# Minibinder recognition of an alkyl hydroperoxide reductase subunit C domain protein

The target was the alkyl hydroperoxide reductase subunit C/thiol specific antioxidant domain-containing protein from Odoribacter.

Target sequence: MEWHNRQIILPTRLPDKGICCDTLYPVLTTKKYKIFTYIDTLGCTACNFGALAWKQLIHEADSLNYDVAFLFYAHLKNYEEFETYLEINKFSYPIFYDYKGECNKQNKLPQHVFYQTFLLDENNKVLLIGNPTPGSNLWNLYKKIISQ

Starting binder sequence: GLSKEEKKEILKKLAVFFMNQMDAIVIAMQPYVEGIQLIELSKYENFSEEEREELREAKEAAKRRLDELNAPYDEVERKLEEAREAEKAVDRQ

Predicted complex (target, then binder):
Amino acid sequence: MEWHNRQIILPTRLPDKGICCDTLYPVLTTKKYKIFTYIDTLGCTACNFGALAWKQLIHEADSLNYDVAFLFYAHLKNYEEFETYLEINKFSYPIFYDYKGECNKQNKLPQHVFYQTFLLDENNKVLLIGNPTPGSNLWNLYKKIISQ
Amino acid sequence: GLSKEEKKEILKKLAVFFMNQMDAIVIAMQPYVEGIQLIELSKYENFSEEEREELREAKEAAKRRLDELNAPYDEVERKLEEAREAEKAVDRQ
């Protein structure tokens, strides 16, 4: 896959927070490992966030004390609807809003729901590609790398 | 009746209900997507003819499962769009 070892360019200025405060961005983006997910409802008709699945992964990573951050960026048609969706699912982990799609454009991200998640190392180089789910083989591979 | 705000809140919650259903269907799709990707990355020269046929059959079975999930996904997506249109219609009243 041509994405392996490609460096993902994270926004240097904090966008509007979406959910959470602006003081967390430097903490999250400097973790040893980052699980980068781009939520794009403008360029991908079948893209879904999967809030409950991500909550399970976040909870598991926290309980295992992994040195990993989950980086969620969102470029949406309807932020109000999305915030209601997050509220109903009780999702409180930070999500950063990419209103202009700058992160997507700068990285030329794939337009498929199954390929907009990456495991990044400390230098933001791609180690793994794909959207992990609880109990999946892909998630087990994510955990194997993160726990090294 | 219900105020405009109350009608819109109900319809927004309905849309979120359908969004959650679509999330569940996408989760159900993922083992098949992962399986197809693994088979496509396999180096066929390392397998016997019987093993190659088994991989081909497994790939086709996974594609059929994904196709079976497309219909309920499309139906829920249609309901989601109907809820979104109904919410817009409240604004026009």

Every structure and outcome here reflects how a prediction model saw the interface, and none was measured in a laboratory.

## K12L+D23P

In the binder's first helix, K12 formed a salt bridge with target E80 and touched target T84, while D23 hydrogen-bonded to target Y85 and the backbone of target G50. Replacing them with leucine and proline was predicted to be very harmful, and the starting design remained the parent sequence. No reliable complex emerged. Proline cannot reproduce those hydrogen bonds and tends to distort a helix, although the loss of the lysine may also have mattered.

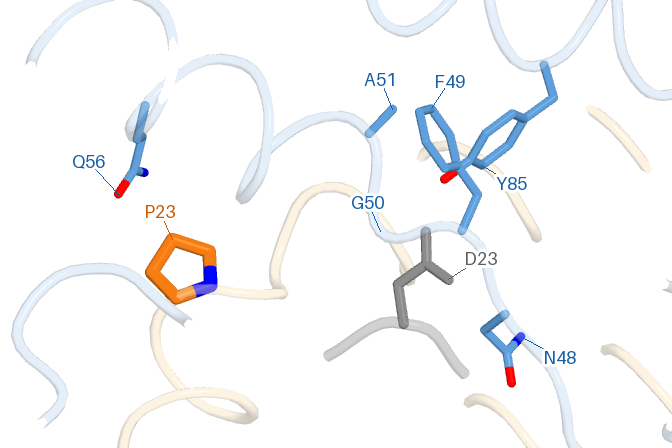
D23P superimposed on the parent pose near target N48, G50 and Y85, with the old side chain gray, the new one orange and target residues blue. Throughout, dashed lines are the polar contacts of just the one model drawn; the discussion ignores those that don't recur across predictions.

## I27L+Q30N+V33Y

Farther along the first helix, I27 rested against target T133, Q30 against target F114 and T133, and V33 against target F114. The variant scored above the parent sequence and replaced it.

L27 and N30 kept the same partners. Y33 still met target F114, but also lay against target H112 and hydrogen-bonded to it. Nearby, E34 reached target L138 and Q37 bonded to the backbone of target I129, while binder K12 and V26 lost some packing. Tyrosine's ring and hydroxyl plausibly suited the neighbouring histidine and phenylalanine, though its contribution was not isolated.

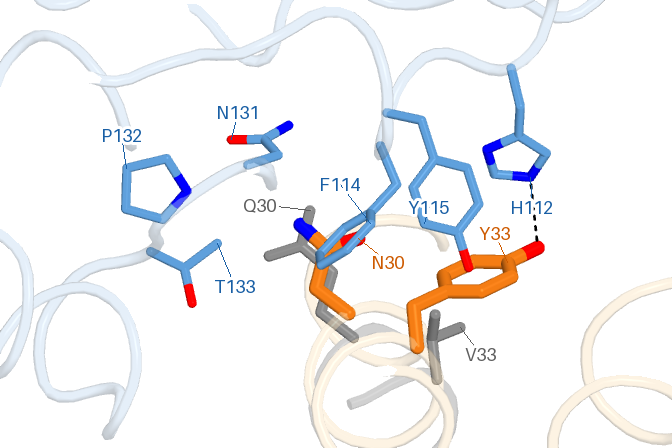
Q30N and V33Y beside target H112, F114 and T133.

## Y33V+Q37F+K63E

This variant removed the tyrosine that engaged target H112 and F114, replaced the glutamine bonded to target I129, and reversed the charge of K63, a second-helix residue without a steady partner. The combination was predicted to be harmless but offered no gain, so it was not kept. V33 touched only target F114, whereas F37 settled against target F114, Y115 and I129. The new aromatic packing may have offset the lost hydrogen bonds.

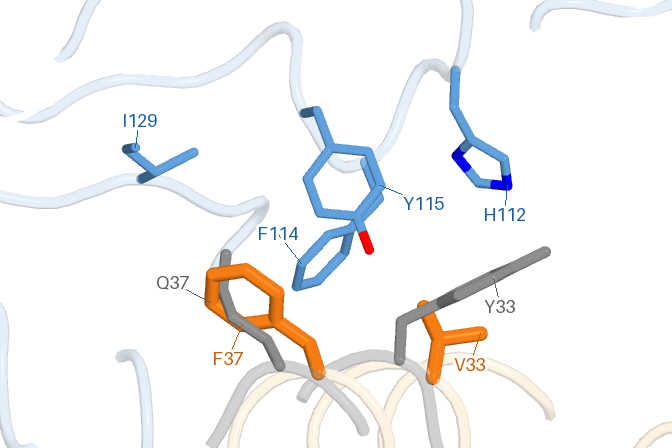
Q37F and Y33V with target H112, F114, Y115 and I129.

## D23E+L27F+R84Y

In the parent sequence, D23 hydrogen-bonded to target N48, G50 and Y85, L27 touched target T133, and R84 in the second helix paired with target E81. Predicted binding was far weaker after the three mutations, which were discarded. The binder could not be placed with confidence. A longer acid may have misaligned the hydrogen bonds, but crowding by phenylalanine or loss of the salt bridge could also have been responsible.

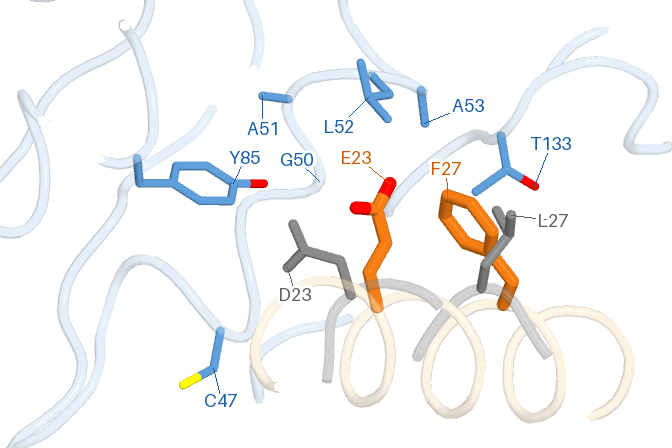
D23E and L27F near target G50, A53, Y85 and T133.

## M22I+E34M+E77N

Binder M22 only grazed target N48, and E77 had no consistent contact. E34 lay against target F114 and L138 and hydrogen-bonded to target S136. The variant scored about level with the parent sequence, which was retained. I22 now leaned on target N48, and M34 preserved the packing against target F114 and L138. The hydrogen bond from position 34 therefore seemed dispensable, at least alongside these other changes.

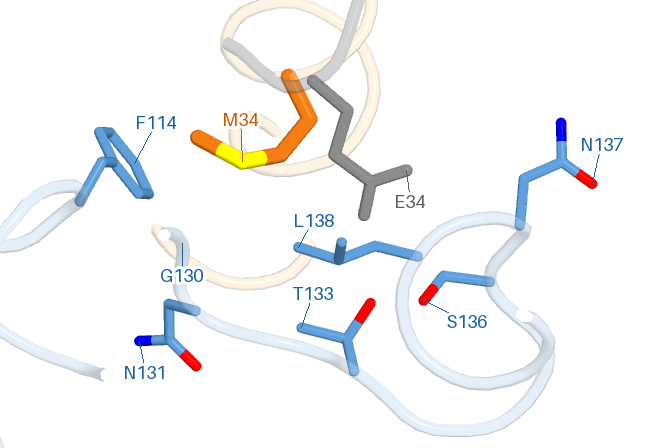
E34M among target F114, S136 and L138.

## A71V+D74N

Both A71 and D74 sat in the binder's second helix without lasting contact with the target. Predicted binding was essentially unchanged, and the parent sequence stayed. Neither new side chain engaged the target, which probably explained the tolerance. Binder D23 lost its hydrogen bond to target N48 at no evident cost.

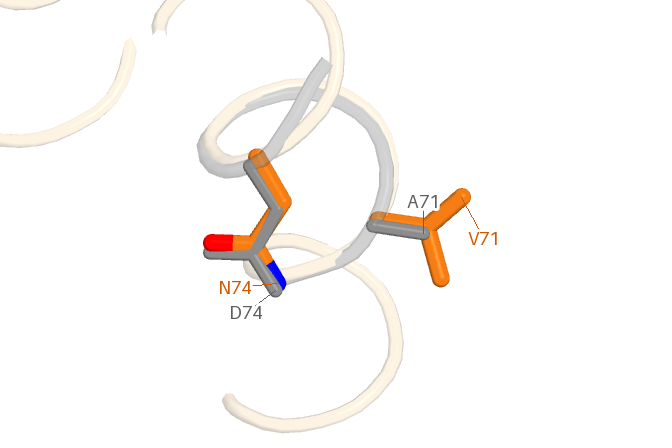
A71V and D74N, with no target residue near enough to be drawn.

## A15G+N20S+E34Y

These mutations affected A15, at the fringe of target E81; N20, hydrogen-bonded to target N89; and E34, which met target F114, S136 and L138. The variant was expected to be a much weaker binder and was dropped. It had no dependable bound structure, so the cause remained open. Glycine could have loosened the helix, serine might have fallen short of target N89, and tyrosine might have been too bulky.

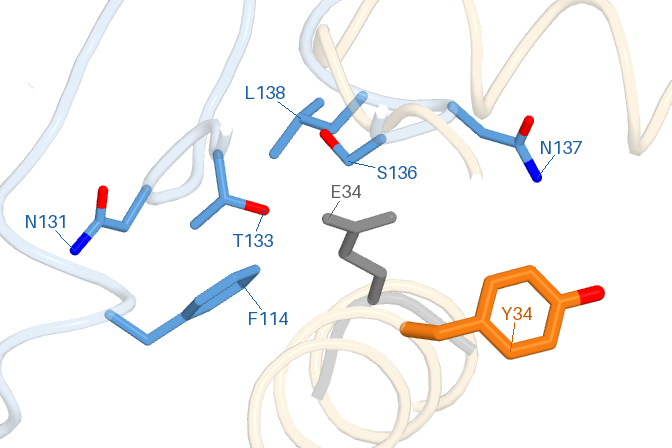
E34Y overlaid on the parent pose near target F114, S136 and L138.

## P31L+Q37M

In the first helix, P31 had no regular partner, and Q37 bonded to the backbone of target I129. By the score, this variant was inferior to the parent sequence, and it was set aside.

L31 reached target T133, and M37 lay against target F114, I129 and L138, but without glutamine's hydrogen bond. Several turns away, D23 lost its hold on target G50 and its bond to target N48. The added nonpolar contact may have come with a shift that disturbed this polar site, though neither mutation could be blamed individually.

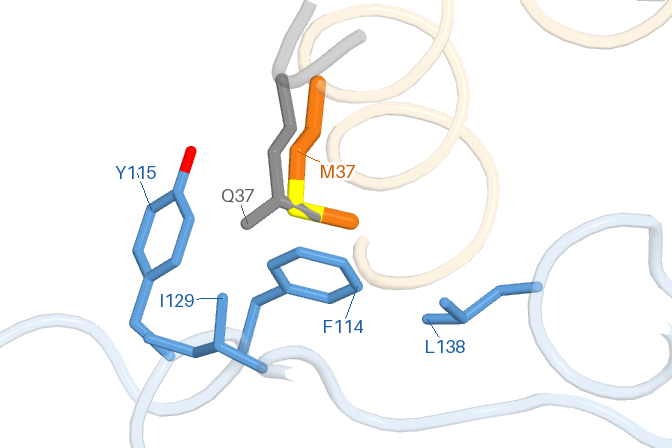
Q37M with target F114, Y115, I129 and L138.

## N30T+E34L+Q37W

Three successive turns of the first helix changed together. N30 had touched target F114 and T133, E34 had bonded to target S136, and Q37 to target I129. The variant scored far below the parent sequence and was not carried forward. No convincing binding mode was found. Removing two hydrogen-bonding groups while adding a large indole and a β-branched threonine may have been more than this stretch could accommodate.

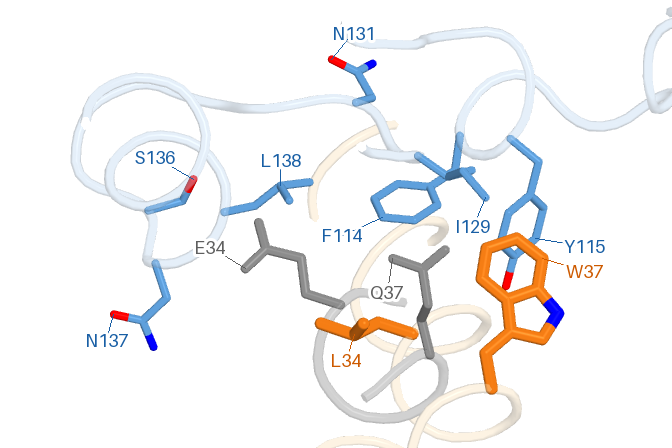
Q37W and E34L placed on the parent pose beside target F114, I129, S136 and L138.

## D23W+E34Y

Aromatic residues replaced two binder acids: D23, which bonded to target N48, G50 and Y85, and E34, which bonded to target S136. The pair was predicted to be severely harmful, leaving the parent sequence in place. The modelled complex was too uncertain to interpret. Tryptophan probably fitted poorly where a small carboxylate had approached the target backbone, but E34Y had also appeared in an earlier steep loss and could have contributed.

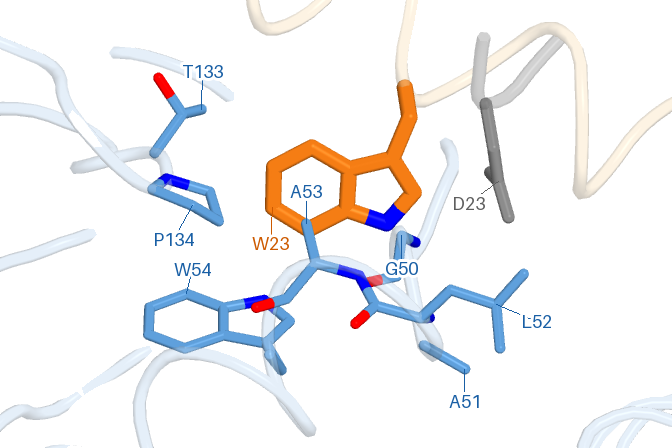
D23W superimposed on the parent pose near target G50, A53, W54 and T133.

## N20E+R84Q

Binder N20 supplied the hydrogen bond to target N89, and R84 the salt bridge to target E81. With both mutated, predicted binding was much weaker, and the variant was rejected. It gave no trustworthy pose. Adding an acid and removing a base likely disfavoured the approach to a target helix bearing E80 and E81, besides altering two specific polar contacts.

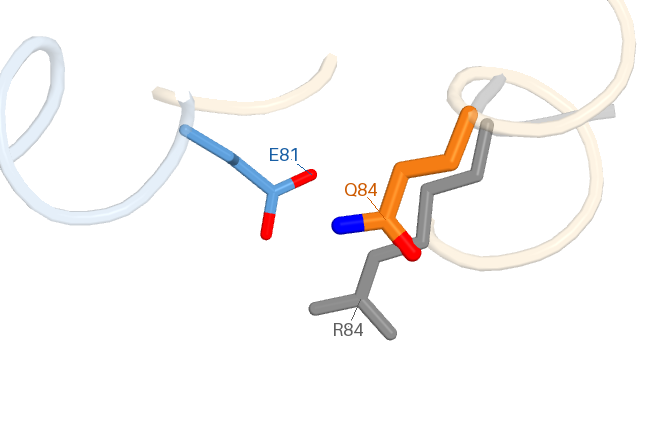
R84Q overlaid on the parent pose opposite target E81.

## A15R+P31L

In the first helix, A15 made only glancing contact with target E81, and P31 had no stable contact at all. This variant was superior by the score and became the parent sequence.

R15 formed a salt bridge with target E81, joining binder R84, and L31 rested on target T133. In addition, L27 reached target A53, while E34 and R84 bonded to the backbones of target N137 and T45, respectively. Losses included the bridge from K12 to target E80, but D23 kept its hold on target G50. Because P31L had earlier been part of a loss, charge pairing by R15 was the more tempting explanation, although removing a helical proline may also have helped here.

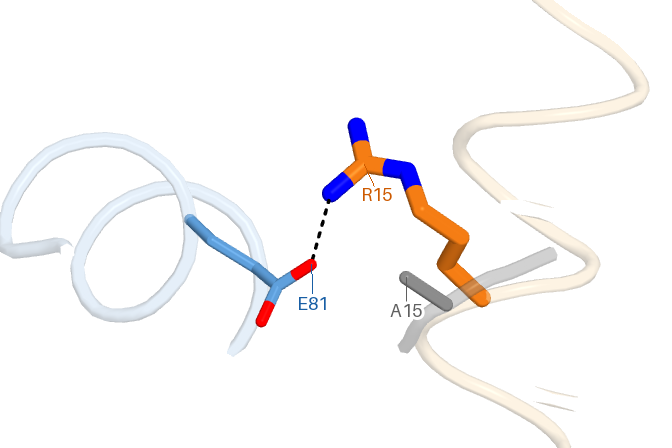
A15R opposite target E81.

## Q37M+P72E

Binder Q37 still bonded to the backbone of target I129, and P72 in the second helix had no steady partner. The mutations were predicted to be harmless, without benefit, and were not adopted. M37 touched target M1 and F114, while E72 remained unengaged. Unlike in the earlier Q37M variant, D23 stayed on target G50, suggesting that the effect of this methionine depended on the surrounding sequence.

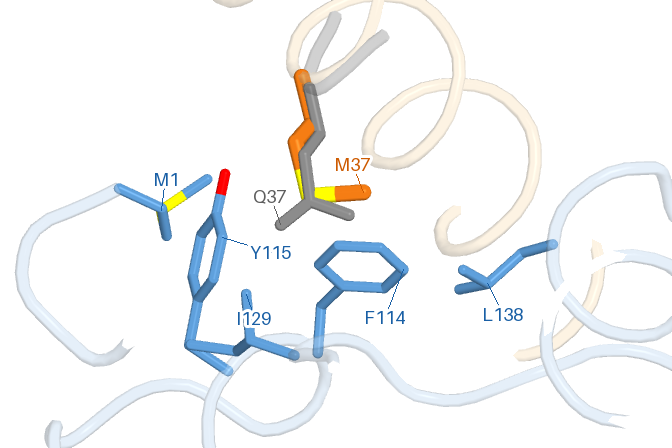
Q37M near target M1, F114 and I129.

## K13Y+P72E

Here P72E, at a position without steady contact, accompanied a mutation of K13, which just brushed target I88. The variant scored neither clearly above nor below the parent sequence, which was kept. Y13 and K12 both lay against target I88, and E72 again found no partner. The added packing brought no evident benefit, for reasons the contacts did not reveal.

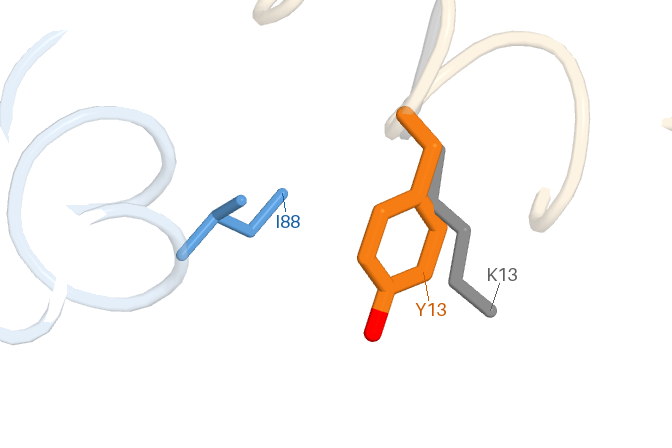
K13Y beside target I88.

## L27E+N30Q+Y33V

Binder L27 sat against target A53 and T133, N30 against target F114, and Y33 against target H112 and F114. The variant was far inferior by the score and was discarded. Its position on the target could not be established. Glutamine and valine had both been compatible with a modelled complex in the starting design, so suspicion fell mainly on E27, which put a charge at a largely nonpolar contact. The two reversions may have added to the loss.

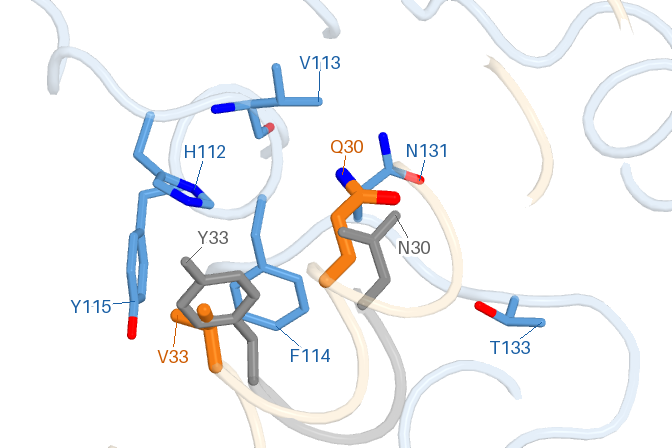
Y33V and N30Q placed on the parent pose near target H112, F114 and T133.

## The resulting design and the target's preferences

The best design carried A15R+I27L+Q30N+P31L+V33Y. Its interface was modelled with confidence, and it was expected to be a stronger binder than the starting design.

Final binder sequence: GLSKEEKKEILKKLRVFFMNQMDAIVLAMNLYYEGIQLIELSKYENFSEEEREELREAKEAAKRRLDELNAPYDEVERKLEEAREAEKAVDRQ

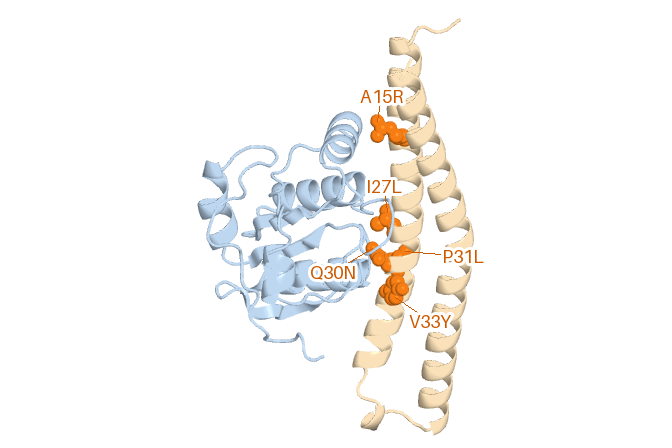
The whole final complex, with the target pale blue, the binder pale orange and the side chains that differ from the start as orange spheres.

The predictions favoured a long first helix combining polar anchors with nonpolar packing. Near its beginning, V16 and M19 covered target Y85 and its neighbours, and arginine at 15 joined the second helix's R84 around target E81. In the middle, short polar side chains were preferred: N20 for target N89, and D23 for target G50 and Y85. Farther on, the favoured combination placed leucines at 27 and 31 against target T133, asparagine at 30 against target F114, and tyrosine at 33 against target H112 and F114. From the second helix, Y73 and E77 added hydrogen bonds to target N48 and T45.

Binder positions 34 and 37 accepted some nonpolar replacements without gain, and changes at 13, 63, 71, 72 and 74 made little difference. The predictions disfavoured every variant that replaced N20, D23 or R84, put an acid or phenylalanine at 27, or introduced tyrosine at 34 or tryptophan at 37. Each of those mutations came with others, so they marked risks to avoid rather than individually proven causes.